# Binding a loop between helices: nanobody variants against a mitomycin resistance protein

How does a binder grip a short loop whose small side chains offer little to hold, when the helices around it carry both positive and negative charges? That is the problem posed by this site on a bacterial mitomycin resistance protein. All structures and outcomes here are computational predictions, and none has been measured experimentally.

Target sequence: MRRLRDLRSVGPATVRDLARLGIHDVDALARHEATALYERLGQLDGAPHDPCVLDVLRCAVAQAQDPALPAVQRDWFWWSRLRKSGKP

Starting nanobody: QWQLVESGGGLVQAGGSLRLSCTASGRALRIYNIGWYRQTAGNEREWVAFIFSDGFLAYADSVKGRFTISRDNAKNTVYLQMNSLKPEDTAVYYCARVEKIRGSRRYRFYWGQGTPVTVSS

Modelled complex:
Amino acid sequence: MRRLRDLRSVGPATVRDLARLGIHDVDALARHEATALYERLGQLDGAPHDPCVLDVLRCAVAQAQDPALPAVQRDWFWWSRLRKSGKP
Amino acid sequence: QWQLVESGGGLVQAGGSLRLSCTASGRALRIYNIGWYRQTAGNEREWVAFIFSDGFLAYADSVKGRFTISRDNAKNTVYLQMNSLKPEDTAVYYCARVEKIRGSRRYRFYWGQGTPVTVSS
């Protein structure tokens, strides 16, 4: 069973953020939408986070949903470039 | 002496629109992260819409598709266009400069005075 800390681009801060949202394992994470998690985290913290936090969450959710996700998409930087290109 | 001044609040019927303005005296707003917040009696302020210094926009789920935040750098003003207003949008609306405290998940806020919005049914 994969743990949250086994996901690429997911460091200790992201694990703590997910725990604050009630998400403690990969199976739970797979059932969530990254944009919704980003929004909830901003509400908990009183302001929306830097958009790079959204990029990391998108990366994490994608890995949770697809254990065979291509390696390039397991790097949060790929999701950052996608966002900056104007694509959702 | 950084000061934010909100204007444009008032009484409006449900389904109506209002445009709130947040103007800064002194330093340019374009270099800061600016948010609109709202507060009802007995509750904490909640963010509604946010514009980052790089132009990235974020909205609370409850206002997506109805509210639009924008910035006019020449007028040093941030706007909140509120369309399709509902009675539950009734609140005091605040403009804020929001600054992340280094090494922390906490924020420092520089609040305006607030502008009341009442949406009647």

Numbering runs sequentially along each chain, without an antibody scheme. At the start, the binder's CDR2 loop sets Phe50, Phe52 and Ala58 against target Pro48, with Phe56 on the neighbouring helices. In CDR3, binder Arg105 pairs with target Asp17, and binder Tyr107 touches target Ala47. Framework residues Tyr37 and Trp47 hydrogen-bond to the target's backbone.

Every swap is in the binder, and each mutant is compared with the parent, the best design so far.

## F50Y + F52M

What happens when one CDR2 ring gains a hydroxyl and another becomes methionine?

Result: The mutant is less likely to bind, by the model. In the parent, both rings touch target Pro48, and Phe52 continues along target His49, Asp50 and Pro51. The swaps may disturb this fit, but the mutant cannot be placed reliably, so its contacts are unknown.

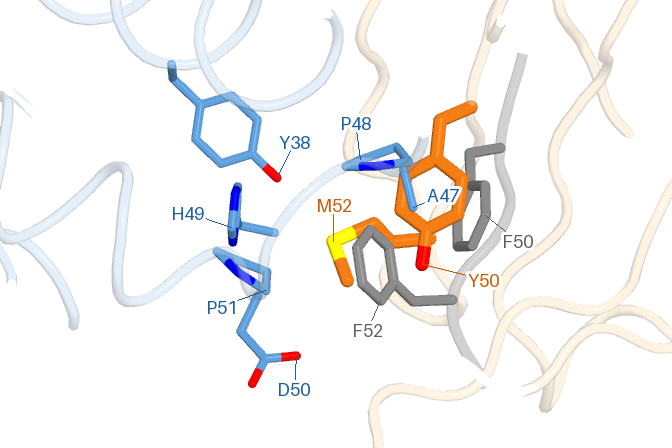
F50Y + F52M beside target Pro48, His49 and Pro51, with old side chains gray, new ones orange and target residues blue. Here and below, any dashes link polar atoms that lie close in one sampled model; the text counts only contacts that most of the models share.

## R105N + Y107W

How does CDR3 fare with a neutral amide and a larger ring?

Result: The model rates binding as less likely. Asparagine cannot keep Arg105's salt bridge to target Asp17, though it removes a positive charge near target Arg16 and Arg20. Tryptophan adds bulk where Tyr107 meets target Ala47. With the mutant's position uncertain, either swap could be responsible.

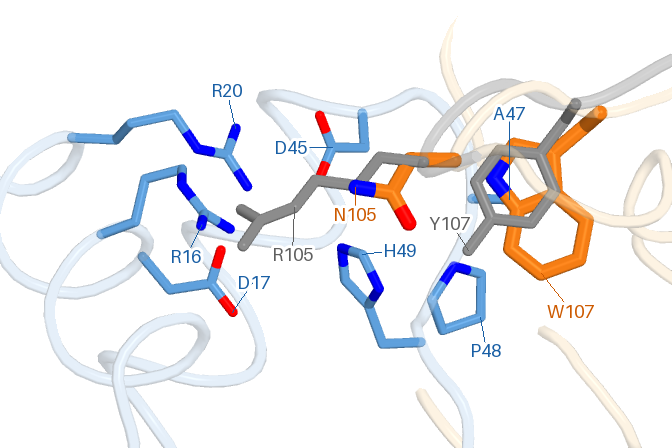
R105N + Y107W with target Asp17, Arg20 and Ala47.

## F50E + F56E

Can glutamates take the place of two phenylalanines?

Result: Predicted binding becomes less likely. Phe50 rests on target Pro48, and Phe56 on target Pro51, Leu54 and Arg83. An acid could in principle pair with that arginine, but no dependable complex emerges. Burying charge against proline and leucine is probably costly.

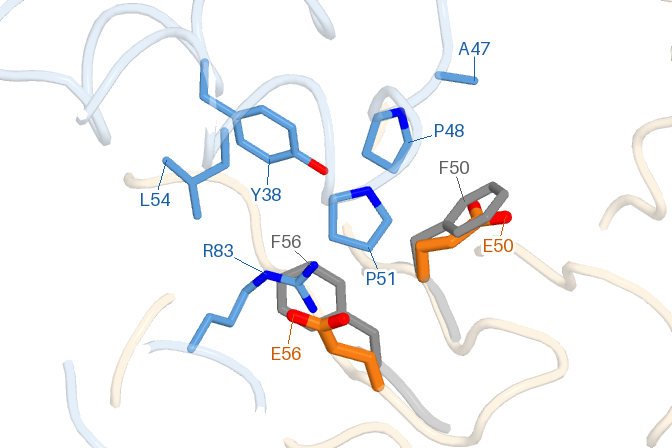
F50E + F56E laid onto the parent's pose, near target Pro48, Pro51 and Arg83.

## F56I + A58P

What do a branched chain and a proline do in CDR2?

Result: By the model, they make binding less likely. Isoleucine lacks the flat face that Phe56 offers target Pro51, while proline may strain the backbone where Ala58 meets target Pro48. Both ideas are inferences, since the new arrangement is unresolved.

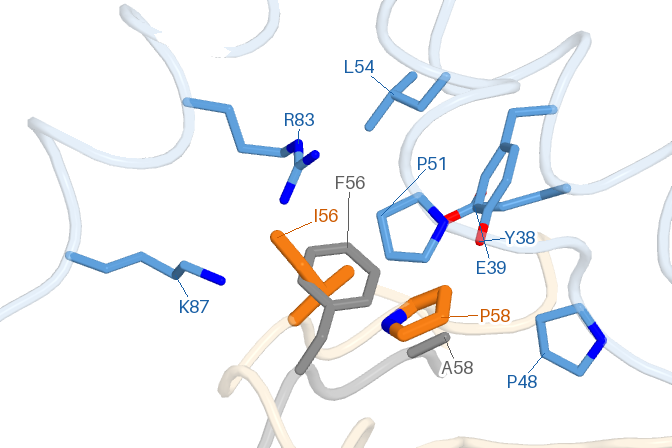
F56I + A58P with target Pro48, Pro51, Leu54 and Arg83.

## F50D + R105K

What follows from an aspartate in CDR2 and a lysine in CDR3?

Result: This mutant is computed to be less likely to bind, and its placement is unclear. Aspartate puts a charge where Phe50 covers nonpolar target Pro48. Lysine keeps the charge that attracts target Asp17, but has less reach than arginine.

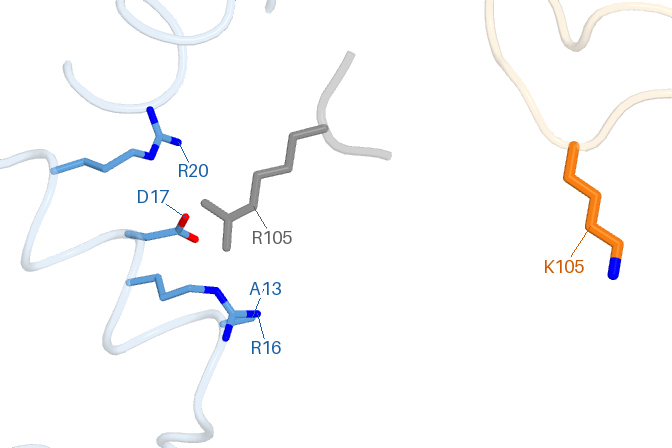
R105K laid onto the parent's pose, near target Arg16, Asp17 and Arg20.

## F52V + F56N

Do smaller side chains suit positions 52 and 56?

Result: The modelled chance of binding falls. The parent's two rings share target Pro51 and together extend from target Pro48 to Arg83. Valine and asparagine probably cannot span that surface, although there is no trustworthy structure to confirm it.

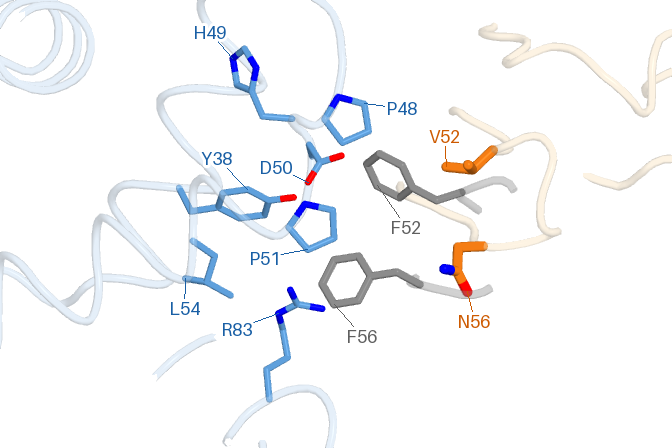
F52V + F56N with target Pro48, Pro51 and Arg83.

## F50I + F52S

How do isoleucine and serine compare with the rings at 50 and 52?

Result: Binding is less likely, according to the model, which settles on no clear arrangement. Isoleucine stays nonpolar but changes the shape offered to target Pro48. Serine probably gives up most of Phe52's contact along the target loop.

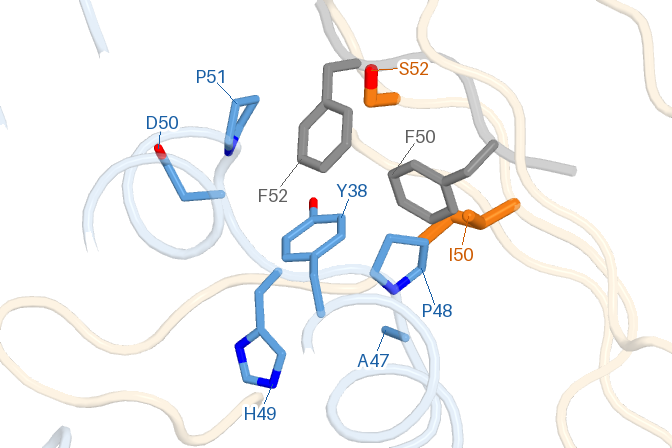
F50I + F52S with target Pro48, His49, Asp50 and Pro51.

## F56V + Y107D

What if CDR2 and CDR3 each exchange a ring for a short side chain?

Result: The model finds the mutant less likely to bind and cannot position it firmly. Valine may fall short of target Pro51 and Leu54. Aspartate replaces the ring beside target Ala47 and could be repelled by target Asp45.

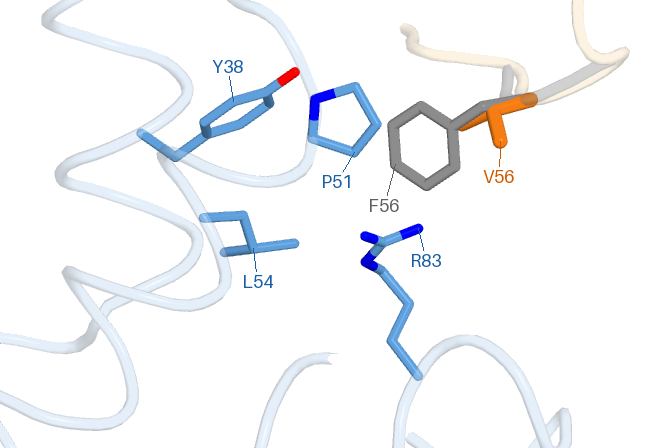
F56V laid onto the parent's pose, near target Pro51, Leu54 and Arg83.

## F56H + F109S

What is the effect of polar residues at 56 and 109?

Result: The predicted likelihood of binding drops. Histidine is a smaller, more polar partner for target Pro51 and Leu54 than phenylalanine. Phe109 only grazes target Gly46, but without reliable new contacts its replacement cannot be assumed harmless.

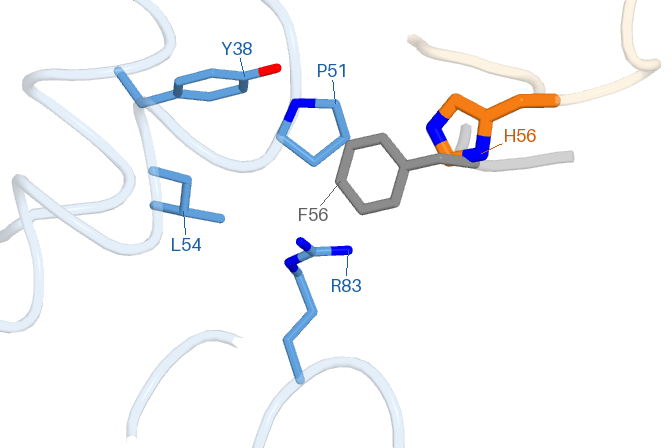
F56H with target Tyr38, Pro51, Leu54 and Arg83.

## F50M + Y107I

Can nonpolar chains stand in for aromatic rings?

Result: These two leave the nanobody less likely to bind in the model, with no well-defined complex. The parent's rings lie against target Pro48 and Ala47, so shape may matter as well as hydrophobicity. The starting design remains the parent.

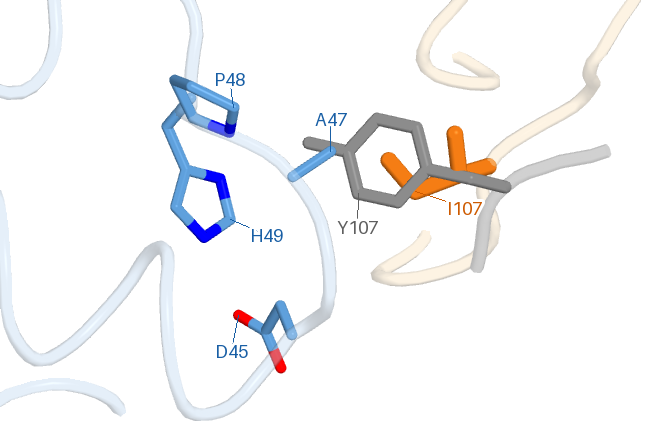
Y107I with target Asp45, Ala47 and His49.

## D54S + S104T

What comes of changing an aspartate to serine and a serine to threonine?

Result: The mutant is far more likely to bind, by the model, and becomes the parent. Neither position touches the target consistently, before or after. Elsewhere, binder Trp47 gains contact with target Glu39, while binder Lys64 loses its salt bridge to that residue. These contacts do not explain so large a gain; altered loop shape or charge is a possibility.

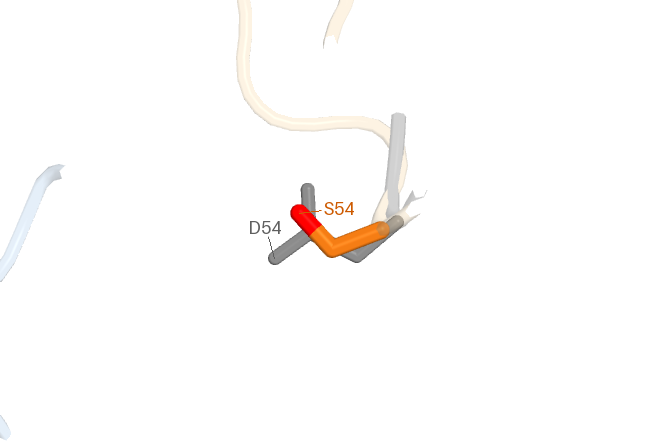
D54S, with no target residue close enough to be drawn.

## Y59W + Y107F

How does the design respond when two tyrosines become other aromatics?

Result: The model judges binding more likely, and both swaps carry forward. In the parent, Tyr107 lies against target Asp45, Ala47 and His49 and hydrogen-bonds to that histidine. Phe107 keeps the packing without the bond. Position 59 just brushes target Glu39 with either ring, so the contacts leave the gain unexplained.

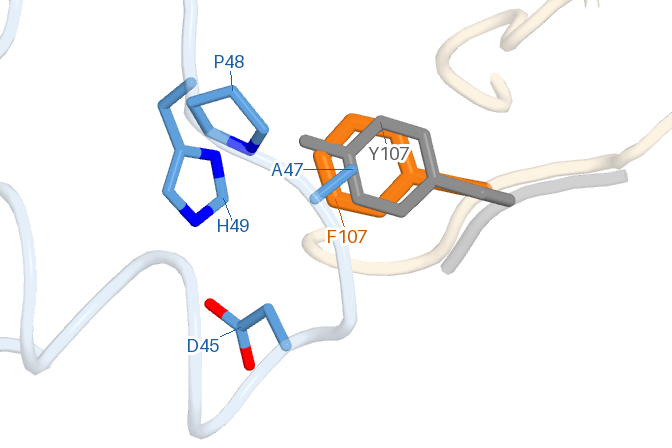
Y107F with target Asp45, Ala47 and His49.

## F56G + R105K

What does glycine at 56 do alongside lysine at 105?

Result: Binding becomes far less likely in the model, and the mutant has no reliable placement. Glycine removes the ring that meets target Tyr38, Pro51, Leu54 and Arg83, and loosens the backbone. Lysine may also reproduce Arg105's contacts with target Asp17 and His49 poorly.

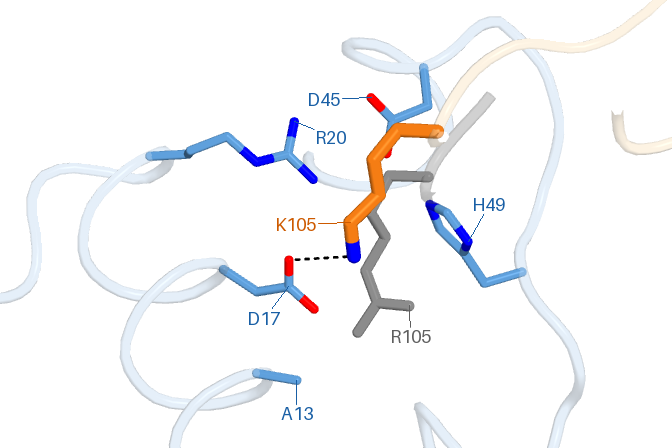
R105K with target Asp17, Arg20 and His49.

## A58L + F107H

How are a larger residue at 58 and a polar ring at 107 received?

Result: The computed chance of binding falls sharply. Leu58 keeps target Pro48 and reaches target Tyr38, but binder Phe56 loses target Tyr38 and Leu54, which suggests crowding. His107 hydrogen-bonds to the backbone of target Asp45 and still touches Ala47, yet gives up packing against Asp45 and His49.

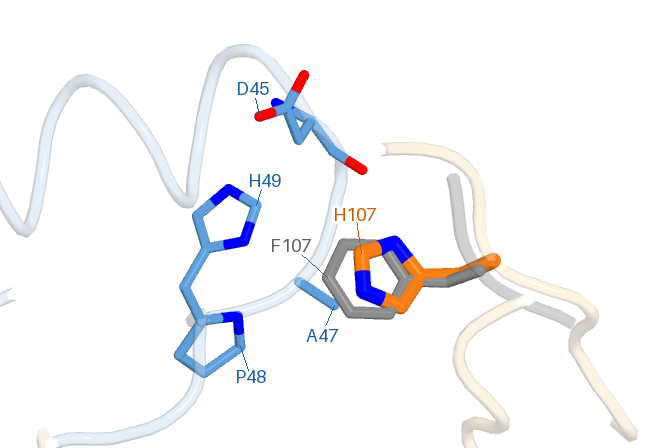
F107H with target Asp45, Ala47 and His49.

## F56M + F107N

Can methionine and asparagine serve at 56 and 107?

Result: By the model, this mutant is much less likely to bind. Met56 retains only target Pro51. Asn107 trades the ring's packing for a hydrogen bond to the backbone of target Asp45. Binder Phe109 settles against target Gly46, but the new contacts apparently cannot repay the lost surface.

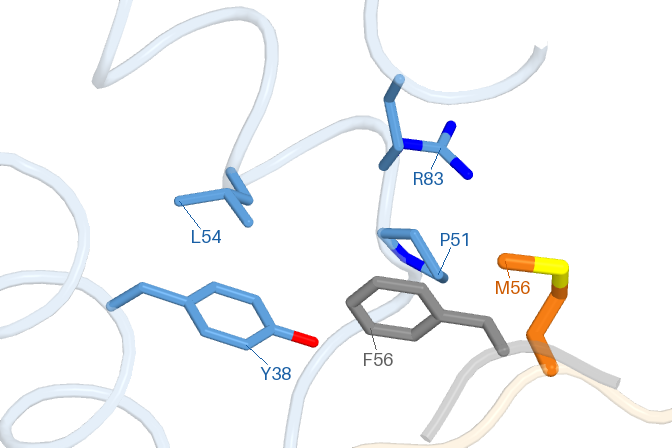
F56M with target Tyr38, Pro51, Leu54 and Arg83.

## F52L + F107Q

What about leucine at 52 with glutamine at 107?

Result: The pair makes predicted binding far less likely. Both parent rings touch target His49, and between them they cover much of the target from Asp45 to Pro51. Losing both plausibly releases the loop, though the mutant's geometry is uncertain.

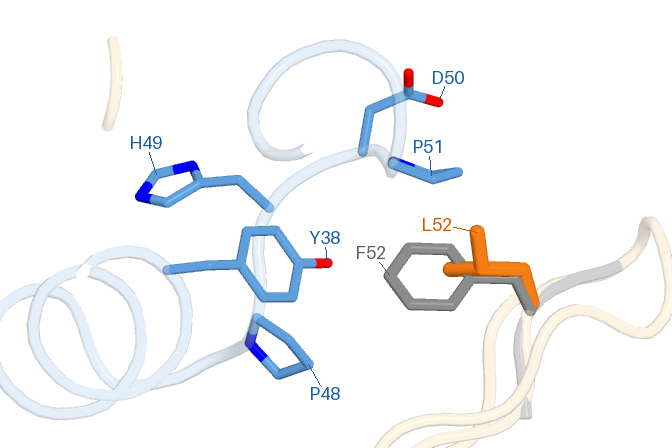
F52L laid onto the parent's pose, near target Pro48, His49 and Pro51.

## F107Y + F109H

What happens when tyrosine returns to 107 and histidine enters at 109?

Result: The model rates this mutant more likely to bind, and it becomes the parent. Tyr107 regains its hydrogen bond to target His49. Where Phe109 only skims target Gly46, His109 rests against it and hydrogen-bonds to its backbone, which glycine leaves accessible. Together these gains may outweigh two lost contacts: binder Phe52 with target Pro51, and binder Phe56 with target Leu54.

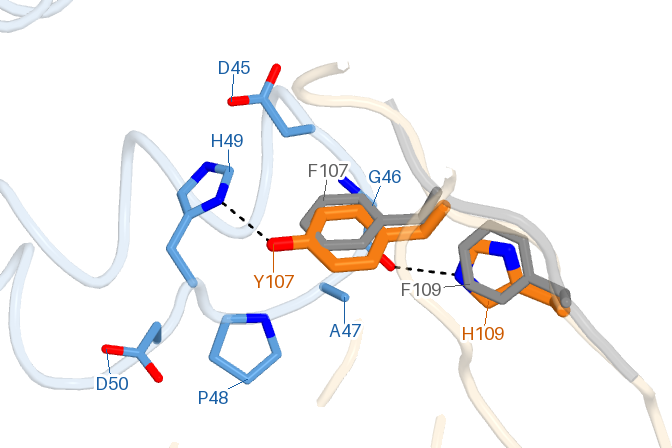
F107Y + F109H with target Asp45, Gly46, Ala47 and His49.

## I31L + Y107F

What does phenylalanine at 107 do when paired with leucine in CDR1?

Result: The mutant is about as likely to bind, by the model, so the parent stays. Neither residue at 31 makes lasting contact with the target. Phe107 keeps target Asp45, Ala47 and His49 but drops the hydrogen bond, suggesting that the ring matters more than its hydroxyl.

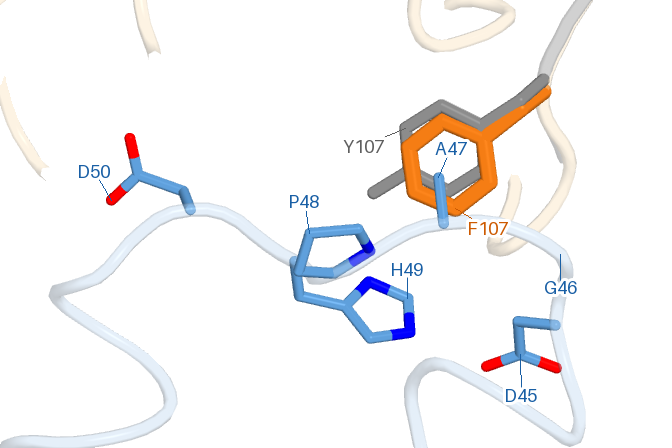
Y107F with target Asp45, Gly46, Ala47 and His49.

## The final design

The highest-ranked design carries D54S + Y59W + S104T + F109H, with position 107 back at tyrosine. By the model, it is far more likely to bind than the start, and its interface is predicted with confidence.

Final sequence: QWQLVESGGGLVQAGGSLRLSCTASGRALRIYNIGWYRQTAGNEREWVAFIFSSGFLAWADSVKGRFTISRDNAKNTVYLQMNSLKPEDTAVYYCARVEKIRGTRRYRHYWGQGTPVTVSS

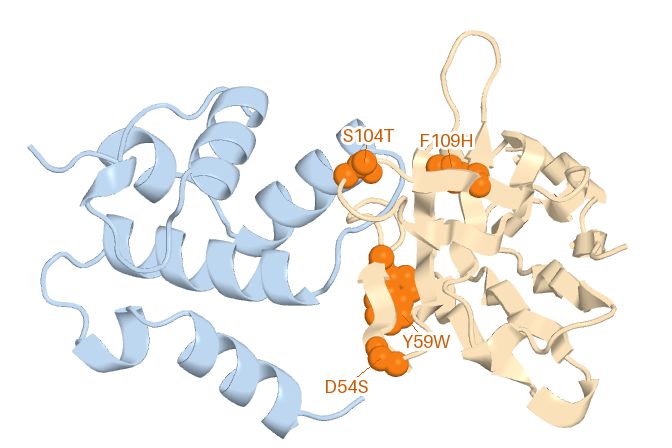
The final complex, with the target pale blue, the binder pale orange and side chains that differ from the start as orange spheres.

## What this target wants from a binder

The predictions favor aromatic cover for the target's loop and prolines. Binder Phe50 and Phe52 meet target Pro48, with a small Ala58 beside them, while binder Phe56 lies against target Pro51 and Arg83. At binder position 107, either tyrosine or phenylalanine covers target Asp45, Ala47 and His49.

Around this core, the favored design bonds to the target's backbone: binder Tyr37 and His109 to target Gly46, and binder Trp47 to target Gly42. Binder Arg105 supplies a positive partner for target Asp17. The predictions also favor keeping the binder's Ser54, Thr104 and Trp59, although their contacts do not say why.

The predictions disfavor replacing the CDR2 rings with charged, small or flexible side chains, enlarging position 58, and putting smaller polar residues at 107, even when they add a hydrogen bond. Because every mutant carries two swaps, each preference for a single position remains an inference.